Q: How does a small protein grip an exposed strand edge, whose backbone needs hydrogen bonds, while also covering the greasy side chains around it? That is the problem posed by this site on Ragulator complex protein LAMTOR3 from Amphipoda, and the candidate is an 81-residue minibinder.

Target sequence: MSMRKYVQSLLDNTPGLLAIVITDKDGVLILKVCSKDNPELSQRSSYVAPFASASDQASKLGLGRNQTIVCLYDKFQVVSMNKGNVHMHFVGVATGNTGDFLTMDSQLEPIMPSLEELVNVVRSQGDVL

Starting binder: NSFDLPGPQVMIFIGEDKDGKAVFVIQNDDGELISVDAEEFLKYLKRKSKSLKIQVYNALKASKKTSPETLKAVEESIKNS

A: The binder's first strand pairs with the target's, forming backbone hydrogen bonds to target T68, V70 and L72. Its second helix lies against target L72, A94 and T98, and a loop near its N-terminus reaches target R44. All structures and binding outcomes here are computational estimates, and none has been measured.

Q: Each round mutates the current lead, initially the starting binder. What is the impact of D4G on binding strength?

A: Predicted binding is essentially unaffected. Neither aspartate nor glycine holds a steady target contact at this loop position, so there seems little to lose or gain. The starting binder stays.

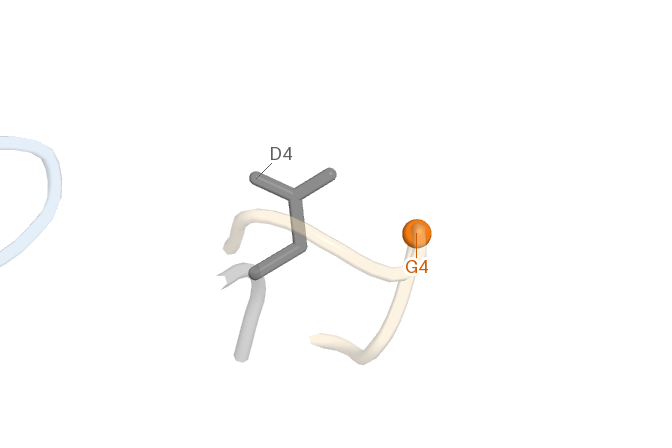
D4G, with the old binder laid onto the new pose, the old side chain gray and the new residue orange; target residues, blue in these close-ups, are too distant to draw. Only one of the repeated predictions is pictured each time, with dashes for its possible hydrogen bonds; the discussion ignores those that don't recur across predictions.

Q: If V10I and Q55I were adopted, would they be worth keeping?

A: No, predicted binding declines sharply. Binder V10 pairs with the backbone of target L72 and touches its side chain, while binder Q55 rests against target A94. The variant has no reliable placement. Crowding by a branched isoleucine is plausible, but neither mutation can be singled out.

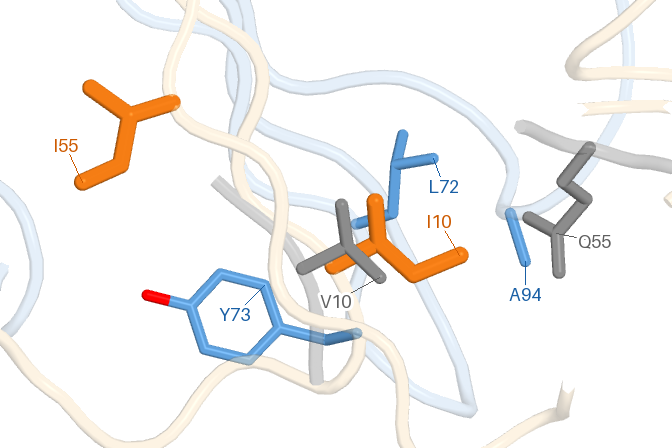
V10I and Q55I with target L72, Y73 and A94.

Q: Do F3Y and I12R bring about stronger binding than the current lead's?

A: No, modelled binding weakens greatly, and the arrangement of the complex is uncertain. Binder F3 originally leans on target R44, and binder I12 pairs with the backbone of target V70. A charge in that pairing strand may be costly, though the added hydroxyl could also matter.

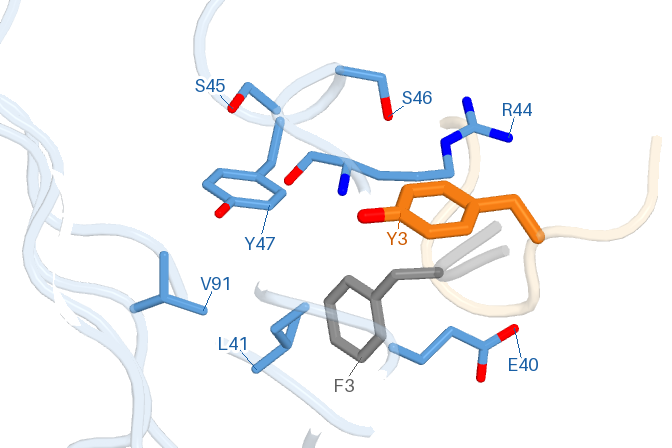
F3Y with target E40, L41, R44, S45, S46, Y47 and V91.

Q: What is the impact of F3Y with A62L?

A: Predicted binding strength falls steeply, again without a trustworthy pose. Binder A62 only grazes target T98, G99 and L102, where leucine may not fit. Tyrosine is common to this round and the previous one, but is never tested alone.

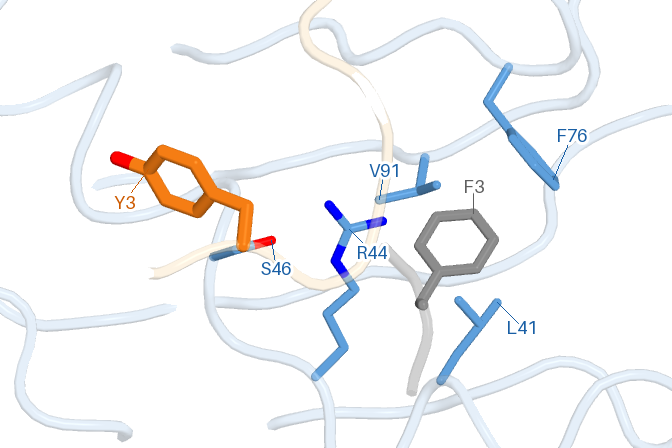
F3Y laid onto the earlier design's pose, with target L41, R44, S46, F76 and V91.

Q: Would A62E be worth keeping?

A: No, computed binding declines. Glutamate presses against target G99, where alanine makes only light contact. With no charged partner among its contacts, the carboxylate probably gives up water for little return.

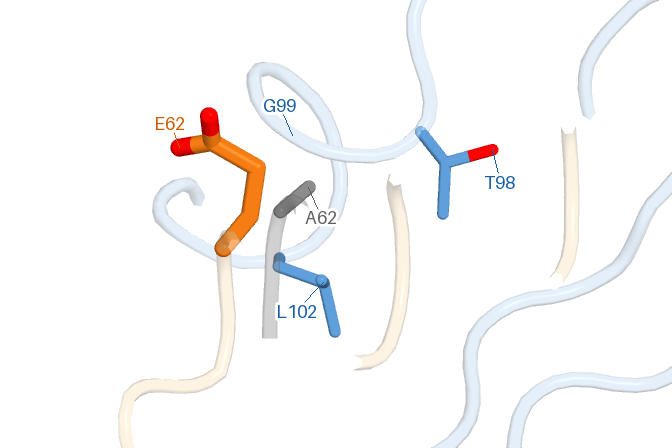
A62E with target T98, G99 and L102.

Q: Does L52M bring about stronger binding?

A: Yes, stronger binding is predicted. Leucine on the binder's second helix touches target L72, and methionine keeps that contact while reaching target Y73. Its flexible, unbranched chain plausibly follows this nonpolar surface better. Binder L33 also gains a backbone hydrogen bond to target Q57. This becomes the current lead.

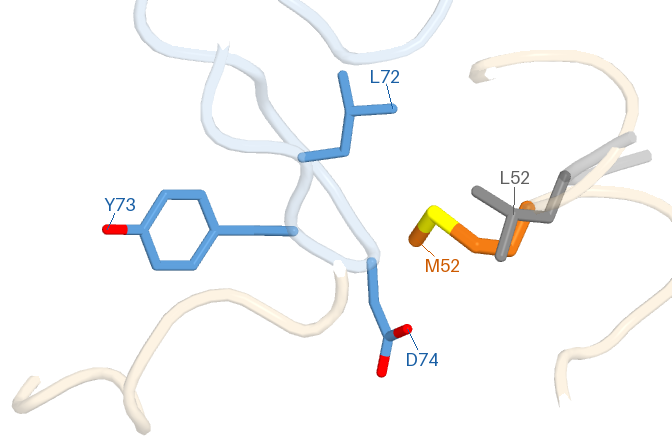
L52M with target L72, Y73 and D74.

Q: What is the impact of P6A and I14L?

A: Predicted binding strength increases, and both carry forward. Binder L14 keeps the backbone bond to target T68 and the contacts with target T68 and L102, and adds target V70. Alanine loses proline's slight touch on target Y73. The loop rearranges, with binder F3 gaining target L41 and F76 as binder L5 leaves target R44 and F76. Either change could be responsible.

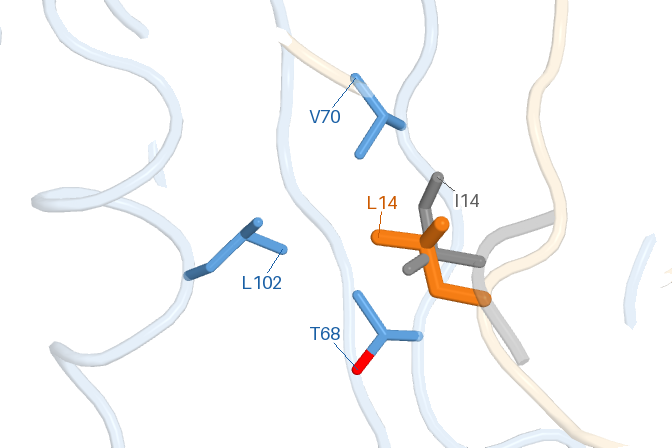
I14L with target T68, V70 and L102.

Q: If F3V and P8N were adopted, would they be worth keeping?

A: No, modelled binding declines. Binder F3 nestles among target L41, F76 and V91, whereas valine reaches only target E40 and L41. Binder P8 covers target P50, C71 and Y73, but asparagine merely brushes target L72 and Y73. Both changes shed nonpolar contact, which likely explains the decline.

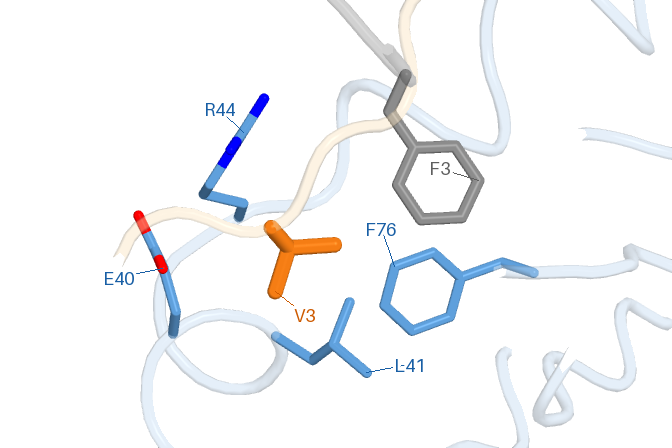
F3V, with the old binder laid onto the new pose, beside target E40, L41, R44 and F76.

Q: Does V10S bring about stronger binding?

A: No, predicted binding weakens greatly. Serine keeps the backbone bond to target L72 but loses the side-chain contact. The pose shifts, and binder F3 leaves target L41 and F76. Strand pairing alone seems insufficient here, and valine's nonpolar branches may hold the binder in place.

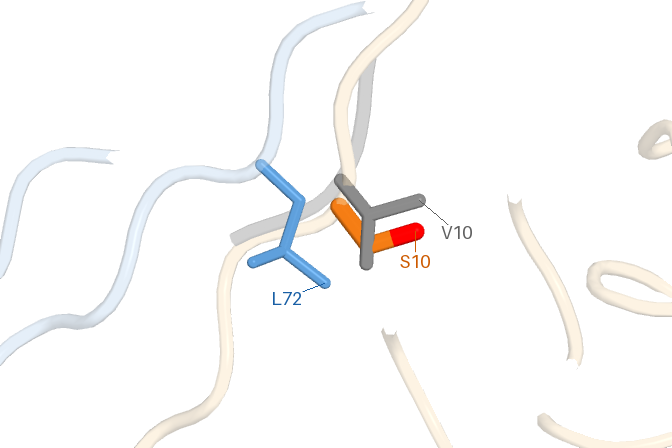
V10S with target L72.

Q: What is the impact of V74I?

A: Computed binding strength increases, so it joins the current lead. This position is on the binder's third helix, and neither side chain steadily touches the target. The contacts do not explain the gain.

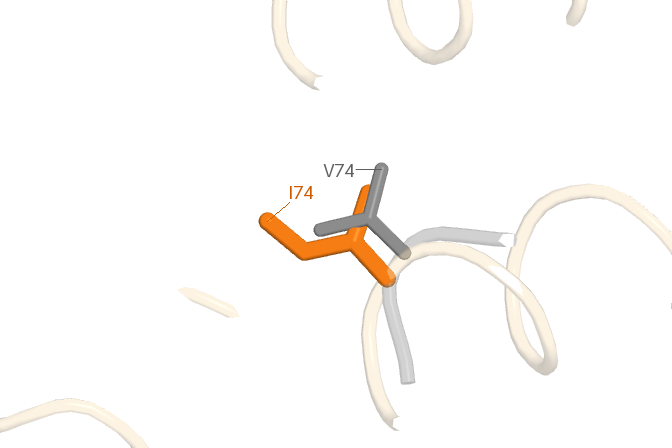
V74I, with no target residue near enough to draw.

Q: Would Q55R be worth keeping?

A: No, predicted binding declines. Arginine retains glutamine's contact with target A94 and its hydrogen bond to the backbone of target Y73, adding a contact with target L72 and a bond to the backbone of target F76. However, binder M52 loses target Y73 and binder V56 loses target L72. In this setting, the long side chain may displace useful neighbors.

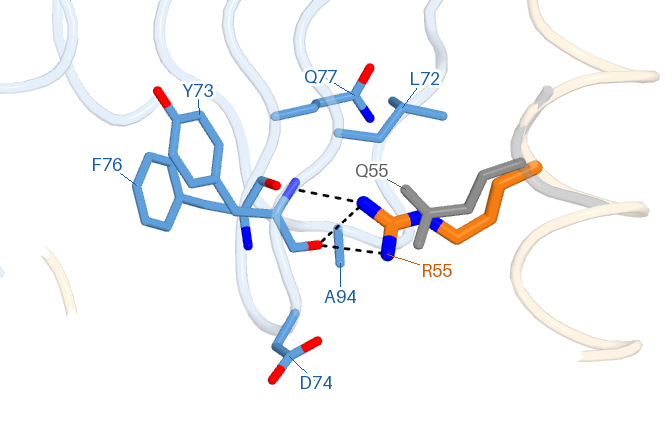
Q55R with target L72, Y73, D74, F76, Q77 and A94.

Q: Do A6D and V10A bring about stronger binding?

A: No, modelled binding weakens greatly. Aspartate loses alanine's faint contact with target Y73, as binder M52 also loses that residue. Binder A10 still pairs with and touches target L72, though with less side chain to offer. That would fit the serine result, but the new loop charge may contribute.

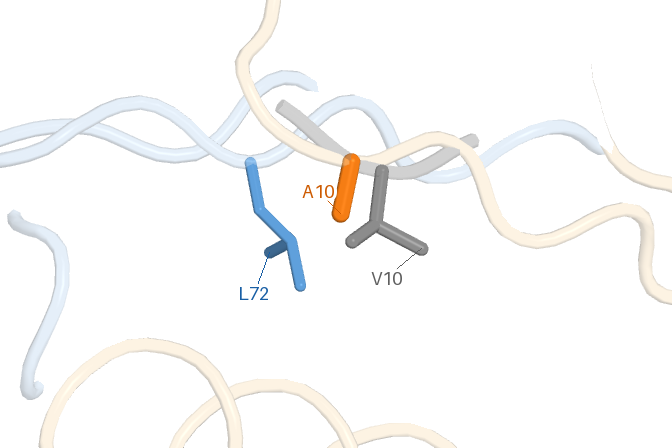
V10A with target L72.

Q: What is the impact of F13A with Q55R?

A: Predicted binding strength decreases. Binder F13 lies against target A54, A58 and I69, while alanine only skims the area. Arginine bonds to the backbones of target Y73, D74 and F76, but binder M52 and V56 lose the same contacts as before. Since Q55R alone also lowers the prediction, this says little about alanine.

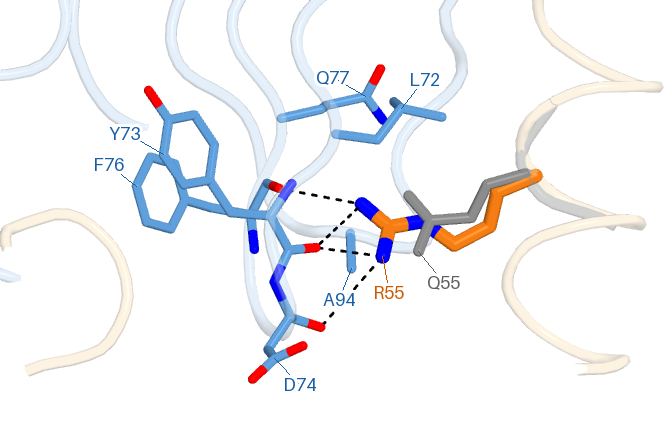
Q55R with target L72, Y73, D74, F76, Q77 and A94.

Q: If V25L were adopted, would it be worth keeping?

A: No, computed binding declines. Valine on the binder's second strand lightly touches target L61 and L63. Leucine instead reaches target A54, which binder F13 loses, suggesting that the two large side chains compete for space. Binder M52 and Q55 also lose their hold on target Y73.

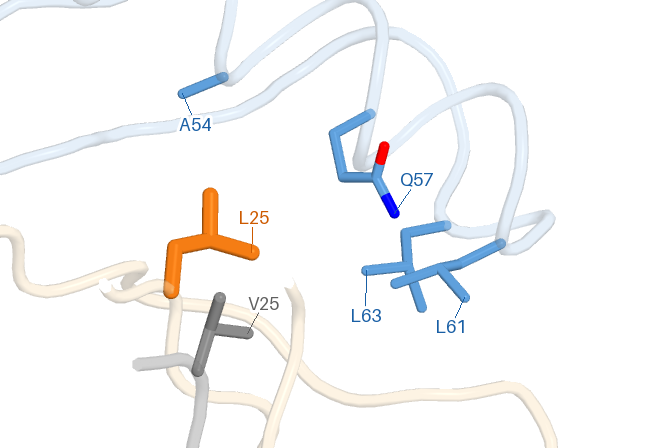
V25L with target A54, Q57, L61 and L63.

Q: Do F13A and F41L bring about stronger binding?

A: Yes, stronger binding is predicted, and both enter the current lead. Alanine gives up the ring's close contacts with target A54, A58 and I69, while binder position 41, on the first helix, has no steady target contact either way. Binder V25 settles against target L63, and binder Q55 trades the backbone of target Y73 for those of target A94 and G96. Removing bulk may let the binder reseat, though this round cannot divide the credit.

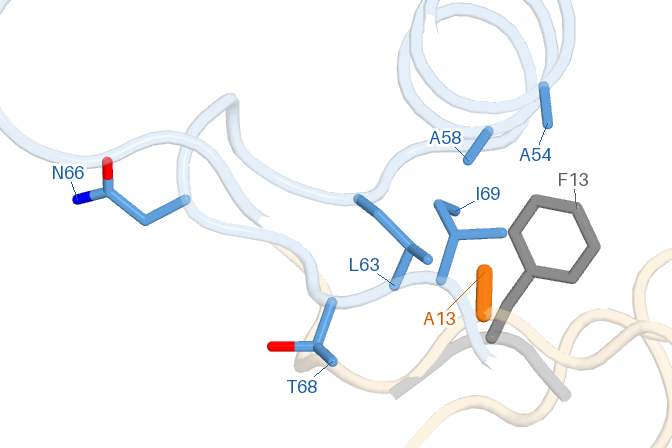
F13A with target A54, A58, L63, N66, T68 and I69.

Q: What is the impact of V10A, E16K and Q55R?

A: Predicted binding strength falls steeply. Binder A10 still meets target L72, and lysine, like glutamate, only grazes the target loop at G62 and L63. Arginine swaps glutamine's hydrogen bonds to target A94, G96 and T98 for the backbones of target Y73 and F76. Binder N58, A59 and A62 lose target N97, T98 and G99, so the helix appears to loosen, with no single mutation clearly responsible.

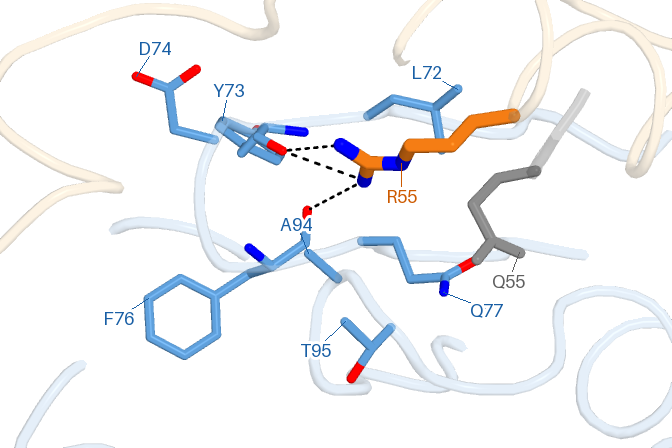
Q55R with target L72, Y73, D74, F76, Q77, A94 and T95.

Q: Would P8V, G15A and A62L be worth keeping?

A: No, modelled binding declines sharply. Valine preserves proline's contacts with target C71 and Y73, binder A15 presses more closely on target L63, and binder L62 adds target T103 to G99. Yet binder V25 loses target L61, and binder N58 and A59 lose target N97 and T98. The added bulk may prop the surfaces apart.

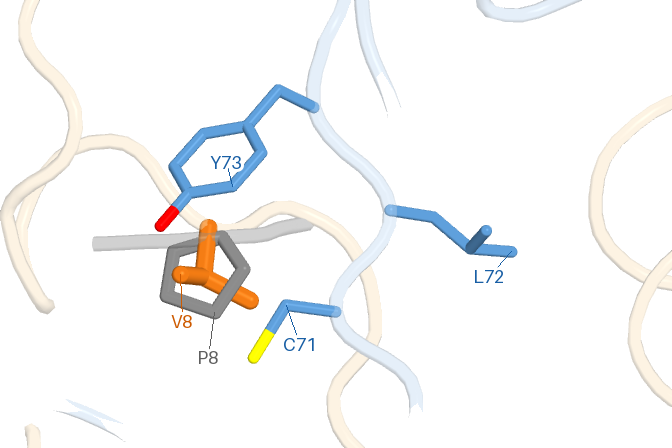
P8V with target C71, L72 and Y73.

Q: Does A13F bring about stronger binding?

A: No, predicted binding weakens greatly. The restored ring contacts target A58, L63, Q67 and I69 far more closely than alanine does, but binder V25 loses target L61 and L63, and binder Q55 loses its bond to target A94. This single change shows that alanine is favored in the current lead, probably because it leaves its neighbors room.

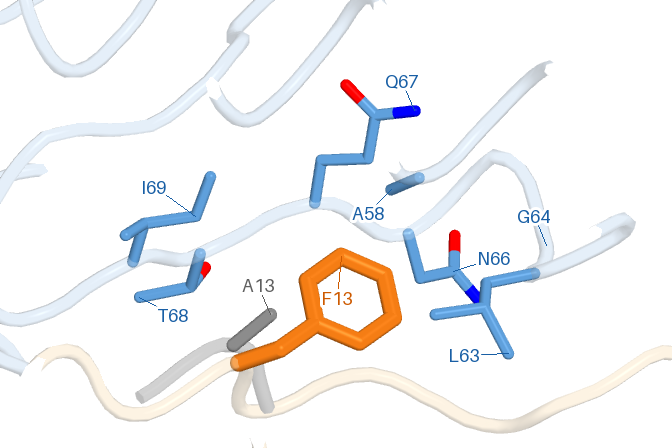
A13F with target A58, L63, G64, N66, Q67, T68 and I69.

Q: What is the impact of V25L, Q55R and A59V?

A: Predicted binding strength increases, and all three are kept. Binder L25 adds target A58 to L61 and L63, perhaps using the room left by F13A. Arginine exchanges glutamine's bonds around target T98 for the backbones of target Y73, D74 and F76, whose carbonyls suit its hydrogen-bond donors. Binder V59 extends alanine's contact with target T98 to target V70 and L72, possibly steadying the helix. V25L and Q55R each lower the prediction alone in an earlier lead, so context seems to matter, though no mutation is isolated here.

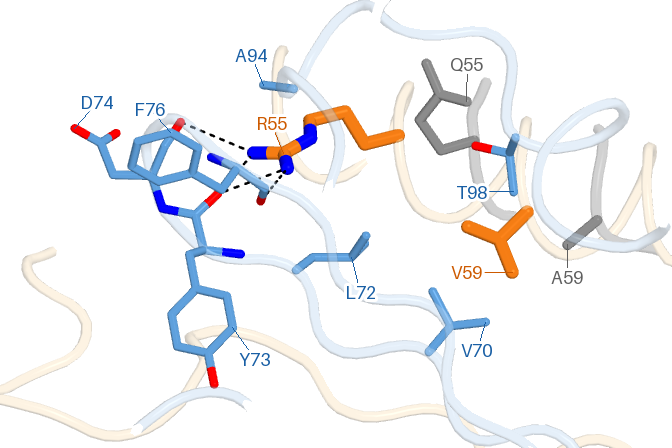
Q55R and A59V with target V70, L72, Y73, D74, F76, A94 and T98.

Q: Which design is best overall?

A: The one from that round, with a confidently modelled interface and far stronger predicted binding than the start. It carries P6A, F13A, I14L, V25L, F41L, L52M, Q55R, A59V and V74I.

Final binder: NSFDLAGPQVMIALGEDKDGKAVFLIQNDDGELISVDAEELLKYLKRKSKSMKIRVYNVLKASKKTSPETLKAIEESIKNS

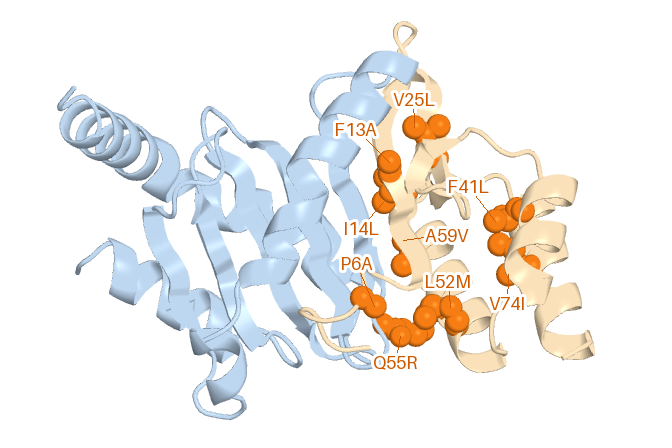
The final complex, with the target pale blue, the binder pale orange and the side chains that differ from the start as orange spheres.

Q: What does this target want from a binder?

A: The predictions favor a strand that pairs with target T68, V70 and L72 through binder positions 14, 12 and 10, with valine at 10 and nonpolar residues at 12 and 14. The best design surrounds that pairing with hydrophobic contacts: binder F3 among target L41, Y47 and F76, binder P8 against target C71 and Y73, and binder M52 and V59 over target L72. Binder V23, L25 and L33 cover the target surface from A54 to L63, alongside a small residue at binder 13.

Arginine at binder 55 can bond to the target backbone around Y73, but it features in a predicted gain only together with V25L and A59V. The predictions argue against serine at binder 10, glutamate at 62 and restoring the ring at 13. Less certainly, they disfavor other replacements at 3, 8 and 10, a charge at 12 and bulk at 62. An added contact appears to help only when it leaves neighboring side chains well seated.